Client: How does a nanobody grip a helical surface where exposed hydrophobic side chains lie among charged ones? It has to cover the first kind without stranding the second away from water.

The target is chorismate mutase from Enterobacterales: MTSQQSIAPSQCANMEAIRNEIDAIDRQVIRLLARRFDYVKAAAPFKKNPDEVQARERFTSMLAQRRDWATDYGLDAEMIEKLYRDLVGWFIAQEMAHWSGQNAERA

The starting nanobody is: QVQLQESGGGLVQAGGSLRLSCVASGRTSDYTLTVWFRQAPGKERKFVAAIGSWWILYAESVKGRFTISRDNAKNTVHLQMNSLKPEDTAVYYCHSIDMLTFDHYWGKGTQVTVSS

Computed backbone of the complex, before any changes:
């Protein structure tokens, strides 16, 4: 929880109040995903000589950690793992597209 | 062990069409990310298109002209290239990442030449 004011779920008086809180949360989620992508783009220079074994280990460890966090927060670990597997695949493709286009100016 | 084989390249006149195929030999999963790149002579390799489990991404230069698709029964990813331009002349490569195992696979490329 950041420093923004919010209304606890049990204190929402109606569906409009519930929807407003969900909208605010979803906006924050989207903003954080965009920030995550900024770091994915920044990682490209460090991958000039990628070690495939280490990349596989990092990916596997990352997914295991996301499962642990999901359980800690009361979410289904398998669902969150699938979500992050798809997200990472999409960001890998976006990173590849981004670096290719950057050299060729929106070609 | 998975190996990728590209096919379908060749010589075509501007405005024509080609269909590239990337066939995986060996076992793959439904969670495979496949990417097409191209490299023109003397140029850097450029992203063309990618297909994941539920999403597709195109480079702006090919959007609307190229279509990527997957046939899981045949372990094949296709790149349908329409309205070809001389600027599309390149060696086209496929690259796959199995998102269950994070294994990477590369093809050897297929030449596409578009004459004006």
């Amino acid at each position: 929880m950041t420093s923004q004011q919010s209304i606890a779920p049990s204190q929402c008086a109606n569906m409009e109040a519930i929807r407003n809180e969900i909208d605010a949360i979803d906006r924050q989620v989207i903003r954080l995903l965009a920030r995550r992508f900024d770091y994915v783009k920044a990682a490209a220079p460090f991958k000039k000589n990628p070690d495939e074994v280490q990349a596989r280990e990092r990916f596997t460890s990352m997914l295991a950690q996301r499962r642990d966090w999901a359980t800690d927060y009361g979410l289904d670990a398998e669902m969150i793992e699938k979500l992050y597997r798809d997200l990472v695949g999409w960001f890998i493709a976006q990173e590849m597209a981004h670096w290719s286009g950057q050299n060729a100016e929106r070609a | 062990q998975v190996q990728l084989q590209e096919s379908g390249g060749g010589l075509v006149q501007a405005g024509g069409s080609l269909r590239l195929s990337c066939v995986a030999s060996g076992r793959t999963s439904d969670y495979t990310l496949t990417v097409w790149f191209r490299q023109a002579p003397g140029k850097e390799r450029k992203f063309v298109a990618a297909i994941g489990s539920w999403w597709i991404l195109y480079a702006e230069s090919v959007k609307g002209r190229f279509t990527i698709s997957r046939d899981n029964a045949k372990n094949t990813v296709h790149l349908q290239m329409n309205s070809l331009k001389p600027e599309d002349t390149a060696v086209y490569y496929c690259h796959s990442i199995d998102m269950l195992t994070f294994d990477h696979y590369w093809g050897k490329g297929t030449q596409v030449t578009v004459s004006s």

Consultant: All structures and binding outcomes here are computed predictions, not measurements. Numbering runs sequentially along each chain, not by an antibody scheme, and mutations are always the binder's.

Client: What do Thr101→Pro and Asp103→Asn do in CDR3?

Consultant: They are expected to reduce affinity, so the start remains the incumbent. Proline rests against target Arg56, which threonine only grazes, but neutral asparagine turns the salt bridge to that arginine into a hydrogen bond. Binder Glu44 also loses target Asn103, and binder Met99 loses its packing on target Arg85.

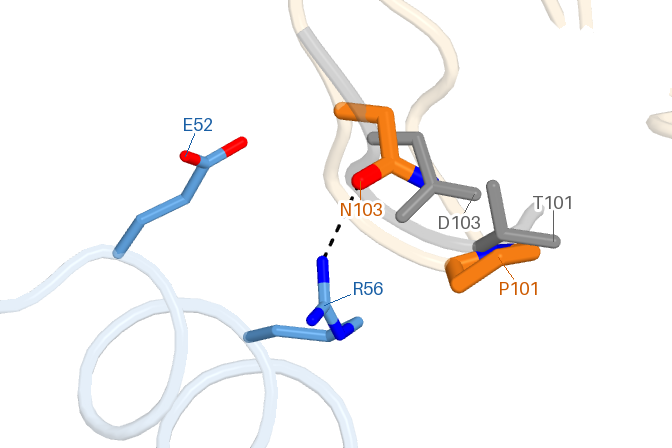
Asp103→Asn and Thr101→Pro, with old side chains gray, new ones orange, and target Glu52 and Arg56 blue. Each close-up shows one of several predicted models, with close polar atoms joined by dashes; the text goes by what most predictions agree on, which may be fewer bonds.

Client: And Tyr31→Asn in CDR1 with Leu100→Met in CDR3?

Consultant: This design is expected to enhance affinity and becomes the incumbent. Tyrosine skims target Lys82, Arg85 and Asp86, whereas the shorter asparagine donates a hydrogen bond to Asp86. Methionine lies against target Arg85 as leucine does. The new bond may help, but neither mutation is isolated.

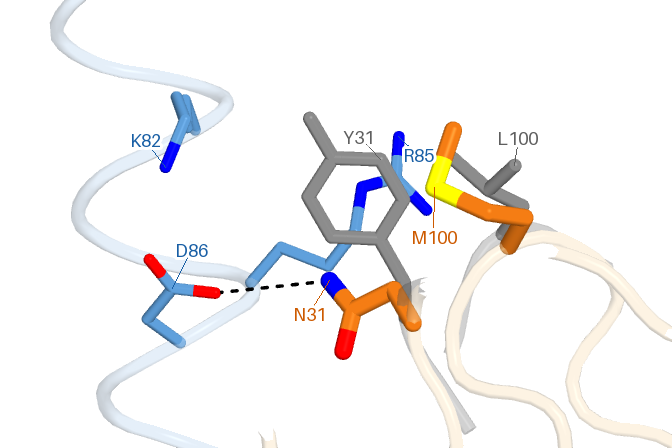
Tyr31→Asn and Leu100→Met beside target Lys82, Arg85 and Asp86.

Client: What about Leu33→Val in CDR1 and Phe102→Val in CDR3?

Consultant: Predicted affinity hardly moves, and the incumbent stays. Binder residue 33 shifts from target Ile92 to Gly89. Binder Val102 keeps target Arg56 and Phe59 but lacks the ring's reach to Ala55 and Ile92. The contacts don't explain why this costs so little.

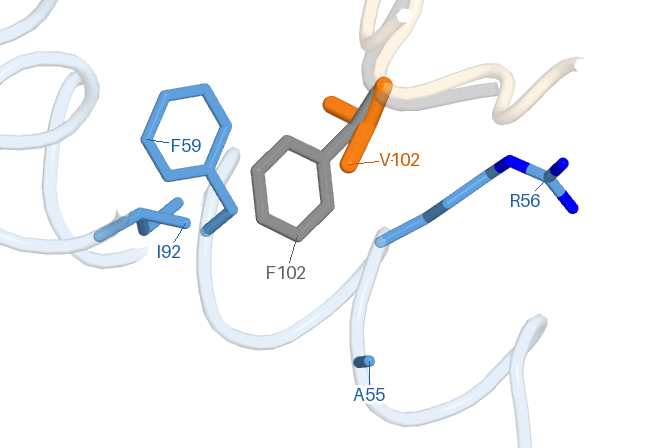
Phe102→Val with target Ala55, Arg56, Phe59 and Ile92.

Client: How does Trp55→Ile in CDR2 fare with Met99→His in CDR3?

Consultant: The pair is expected to reduce affinity sharply, leaving no reliable binding arrangement. In the incumbent, Trp55 covers target Gly89, Trp90 and Ala93, while binder Met99 lies on target Phe59, Val88 and Gly89. Isoleucine offers less surface, and polar histidine may suit that greasy patch poorly.

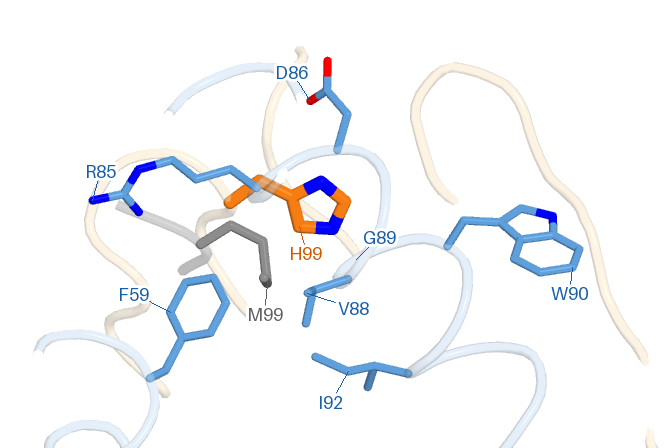
Met99→His among target Phe59, Arg85, Val88 and Gly89.

Client: Suppose we combine Asn31→Ser, Leu33→Arg and Asp103→Ser?

Consultant: Expected affinity falls steeply, and the nanobody cannot be placed with confidence. The original side chains supply a hydrogen bond to target Asp86, packing on Ile92 and the Arg56 salt bridge. Putting a charge beside hydrophobic Ile92 is one plausible cost.

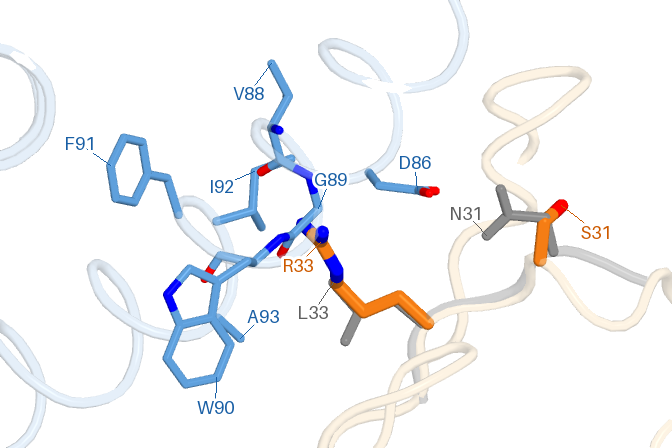
Leu33→Arg and Asn31→Ser, overlaid on the incumbent's pose, near target Asp86, Gly89 and Ile92.

Client: What follows from Trp54→Phe and Trp55→Phe in CDR2, plus His104→Arg in CDR3?

Consultant: Together they are expected to enhance affinity, and all carry forward in the new incumbent. Phe54 settles against target Asp86 and Trp90, where tryptophan only brushes Asp86. Phe55 keeps target Gly89, Trp90 and Ala93, and Arg104 turns a glancing contact with target Glu52 into packing. Binder Ser53 regains a hydrogen bond to target Asp86, and binder Leu33 reaches target Ala93. Smaller rings may fit this helix better, though the credit cannot be divided.

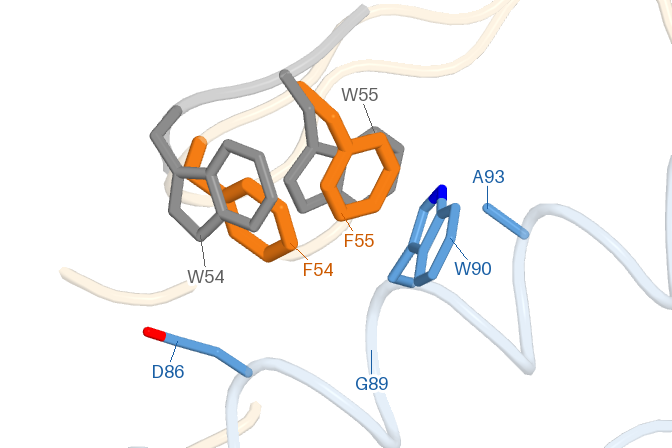
Trp55→Phe and Trp54→Phe with target Asp86, Gly89, Trp90 and Ala93.

Client: And Thr32→Val in CDR1 with Ile56→Thr in CDR2?

Consultant: Affinity is expected to stay level, so neither is kept. Neither position steadily touches the target, before or after.

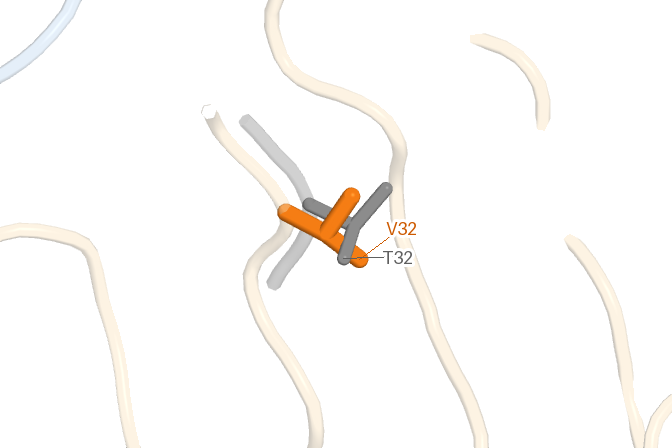
Thr32→Val, with no target residue close enough to draw.

Client: What about Ala50→Leu in CDR2, Phe55→Tyr and Met100→Arg?

Consultant: That combination is expected to reduce affinity. Leucine gains packing on target Ala93, and tyrosine hydrogen-bonds to the target's Gly89 backbone. Binder Arg100 makes a backbone hydrogen bond with target Arg85 but brings like charges together. Despite other new contacts, binder Phe47 and Ser53 lose hydrogen bonds, and binder Phe54 leaves target Trp90. Repulsion and these losses may outweigh the gains.

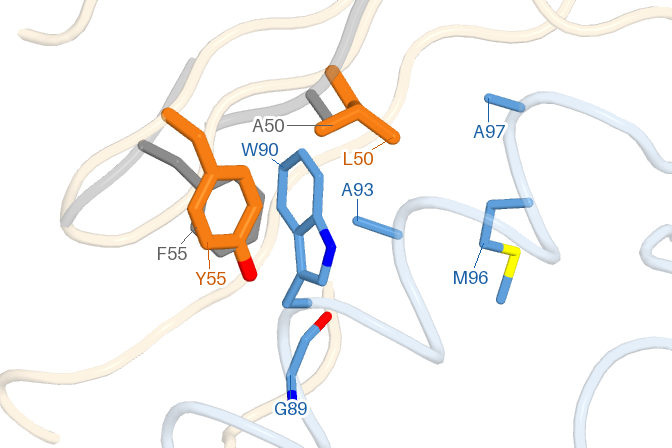
Phe55→Tyr and Ala50→Leu near target Gly89, Trp90, Ala93 and Met96.

Client: How about Ile56→Thr with Arg104→Phe?

Consultant: No real change in affinity is predicted, and the incumbent stands. Thr56 makes no lasting contact, while phenylalanine leans on target Glu52 as arginine does. A positive charge there seems dispensable.

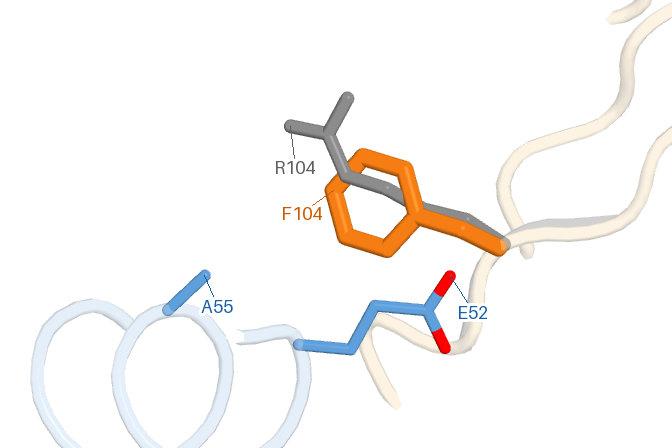
Arg104→Phe beside target Glu52 and Ala55.

Client: And Leu33→Ile with Asp103→Ala?

Consultant: These are expected to reduce affinity. Isoleucine, branched nearer the backbone, meets target Gly89 instead of Ile92 and Ala93, and alanine gives up the salt bridge to target Arg56. Binder His95 gains packing on target Met96, but binder Ser53 loses its hydrogen bond. Either mutation could be responsible.

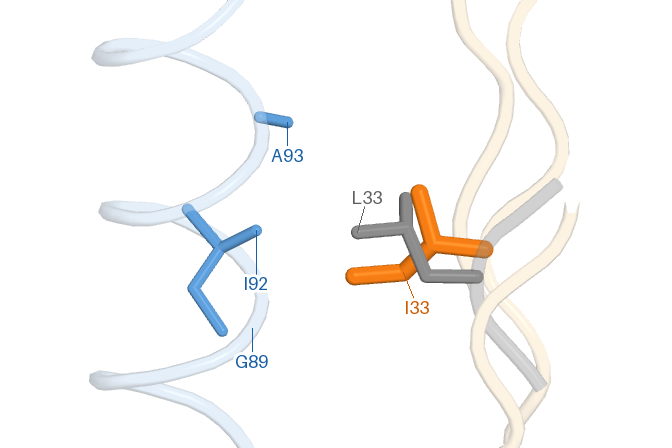
Leu33→Ile with target Gly89, Ile92 and Ala93.

Client: What if Thr28→Leu in CDR1 joins Thr32→Val and Ile56→Thr?

Consultant: Modelled affinity is essentially unchanged, so the incumbent remains. Old or new, these side chains have no stable hold on the target, which probably explains the indifference.

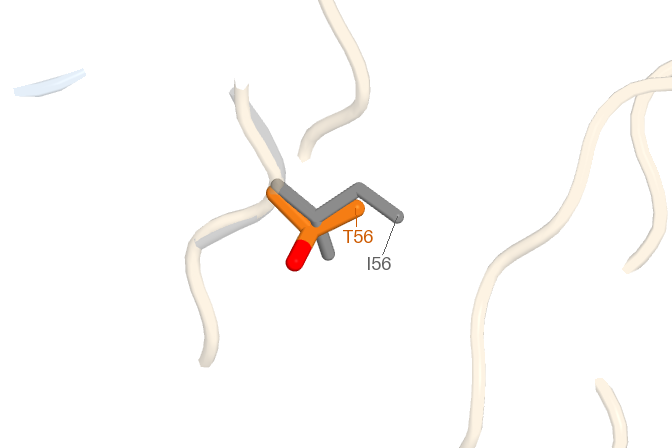
Ile56→Thr, with no target residue near enough to show.

Client: What do Ser53→Thr in CDR2, Ile56→Thr and Met100→Glu give?

Consultant: The design is expected to reduce affinity. Glutamate replaces packing on target Arg85 with a salt bridge, but Thr53 loses the hydrogen bond to target Asp86, and Thr56 stays uninvolved. Binder Met99 stops packing on target Arg85, and binder Phe102 trades target Ala55 and Ile92 for Leu63. A new charge pair apparently cannot repay all that.

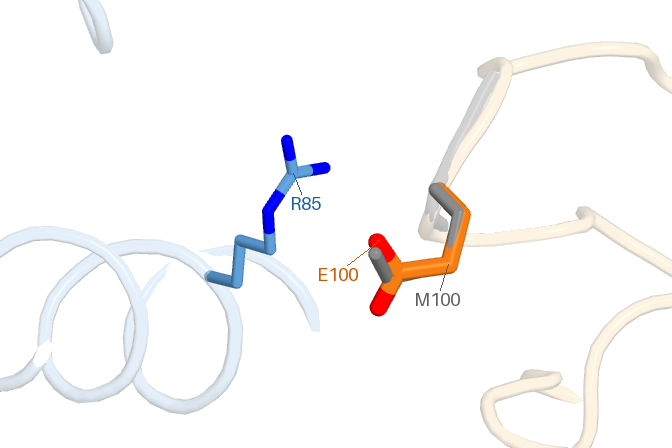
Met100→Glu beside target Arg85.

Client: And Leu33→Tyr, Phe54→His and Phe102→Val?

Consultant: They are expected to reduce affinity greatly, and no dependable pose emerges. The incumbent's residues touch target Ile92 and Ala93, Asp86 and Trp90, and the patch around Phe59, respectively. Since Val102 is tolerated in an earlier design, suspicion leans toward the bulky tyrosine or polar histidine.

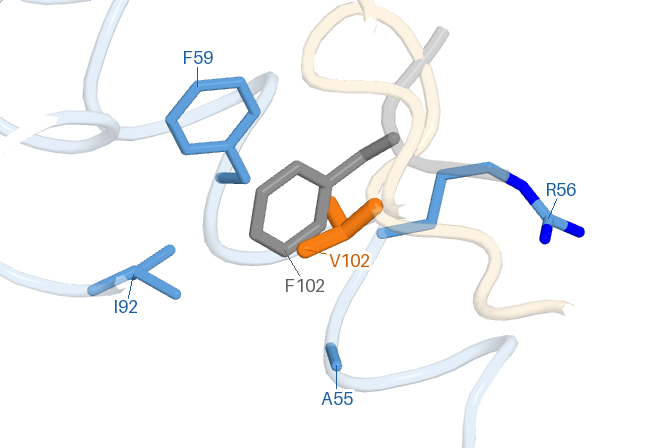
Phe102→Val near target Ala55, Arg56, Phe59 and Ile92.

Client: How does Ser53→Thr do with His95→Asp in CDR3?

Consultant: Lower affinity is expected. Histidine only grazes target Met96, whereas aspartate forms a salt bridge with target Arg106. Threonine again loses serine's bond to target Asp86, perhaps because its extra methyl group misaligns the hydroxyl.

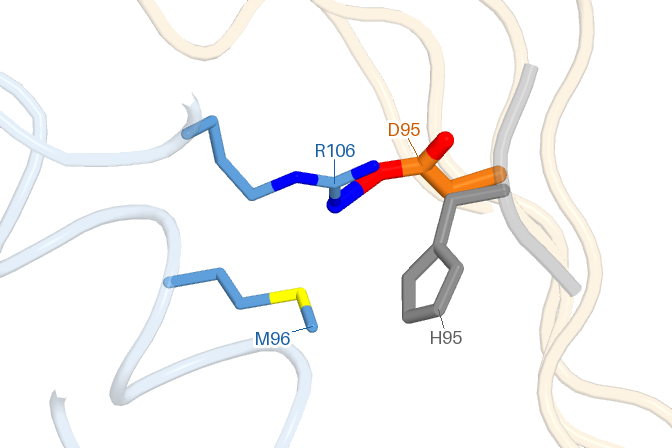
His95→Asp with target Met96 and Arg106.

Client: What about Leu57→Tyr in CDR2, Asp103→Leu and Arg104→Phe?

Consultant: This is expected to leave affinity about the same, and the incumbent holds. Tyrosine touches target Ala97 in place of Ala93 and Gln94, and phenylalanine keeps target Glu52. Leucine replaces the salt bridge with packing on target Arg56, so nonpolar contact may substitute for charge, unless the other mutations compensate.

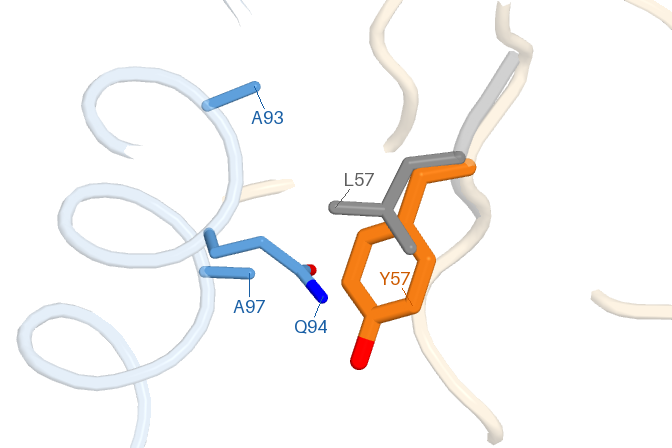
Leu57→Tyr near target Ala93, Gln94 and Ala97.

Client: And Leu33→Tyr with Phe102→Met?

Consultant: That pair is expected to reduce affinity severely. Tyrosine sits on target Gly89 rather than Ile92 and Ala93, while methionine keeps target Arg56 and Phe59 but loses Ala55 and Ile92. Binder Met99 picks up target Ile92, but binder Phe47 loses its backbone hydrogen bond to target Ser100. Both Tyr33 designs fare badly, suggesting limited room, though neither isolates it.

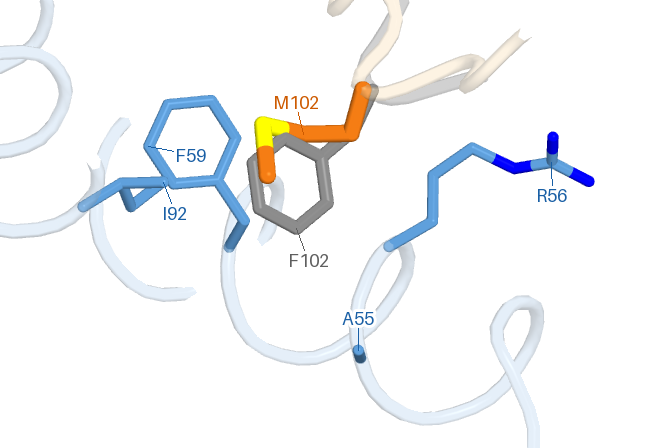
Phe102→Met with target Ala55, Arg56, Phe59 and Ile92.

Client: Which design is best overall?

Consultant: The incumbent carrying Tyr31→Asn, Trp54→Phe, Trp55→Phe, Leu100→Met and His104→Arg. It is expected to enhance affinity greatly over the start, with moderate confidence in its modelled interface.

Its sequence is: QVQLQESGGGLVQAGGSLRLSCVASGRTSDNTLTVWFRQAPGKERKFVAAIGSFFILYAESVKGRFTISRDNAKNTVHLQMNSLKPEDTAVYYCHSIDMMTFDRYWGKGTQVTVSS

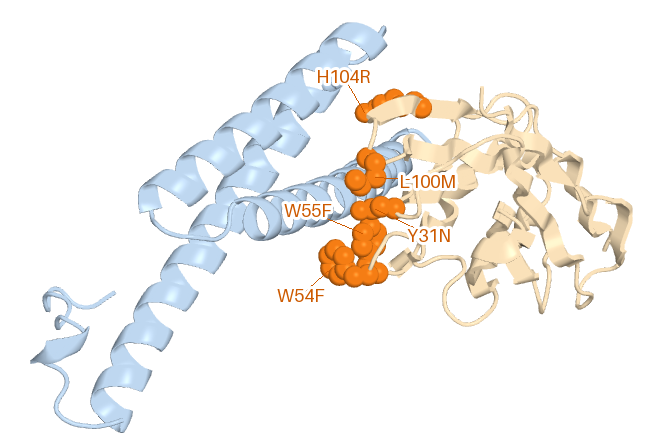
The whole final complex, target pale blue and binder pale orange, with side chains that differ from the start as orange spheres.

Client: So what does this target want from a binder?

Consultant: The predictions favor hydrophobic cover along the target helix from Arg85 to Ala97. On the binder, that means phenylalanines at 54 and 55, leucines at 33 and 57, and flexible methionines at 99 and 100, with Val35, Phe37 and Phe47 around target Met96. Binder Phe102 spans target Phe59 and Ile92, although valine is tolerated alongside binder Val33.

Around that core, they favor binder Ser53 bonding to target Asp86, and binder residue 103 engaging target Arg56 as aspartate or possibly leucine. Binder position 104 accepts arginine or phenylalanine. Binder Asn31 is less certain, since its hydrogen bond is not among the final contacts.

With the caution that these mutations come in groups, the predictions argue against tyrosine or arginine at binder position 33, histidine at 54 or 99, isoleucine at 55, threonine at 53 and either charge at 100. They also disfavor new salt bridges bought at the cost of existing packing and hydrogen bonds.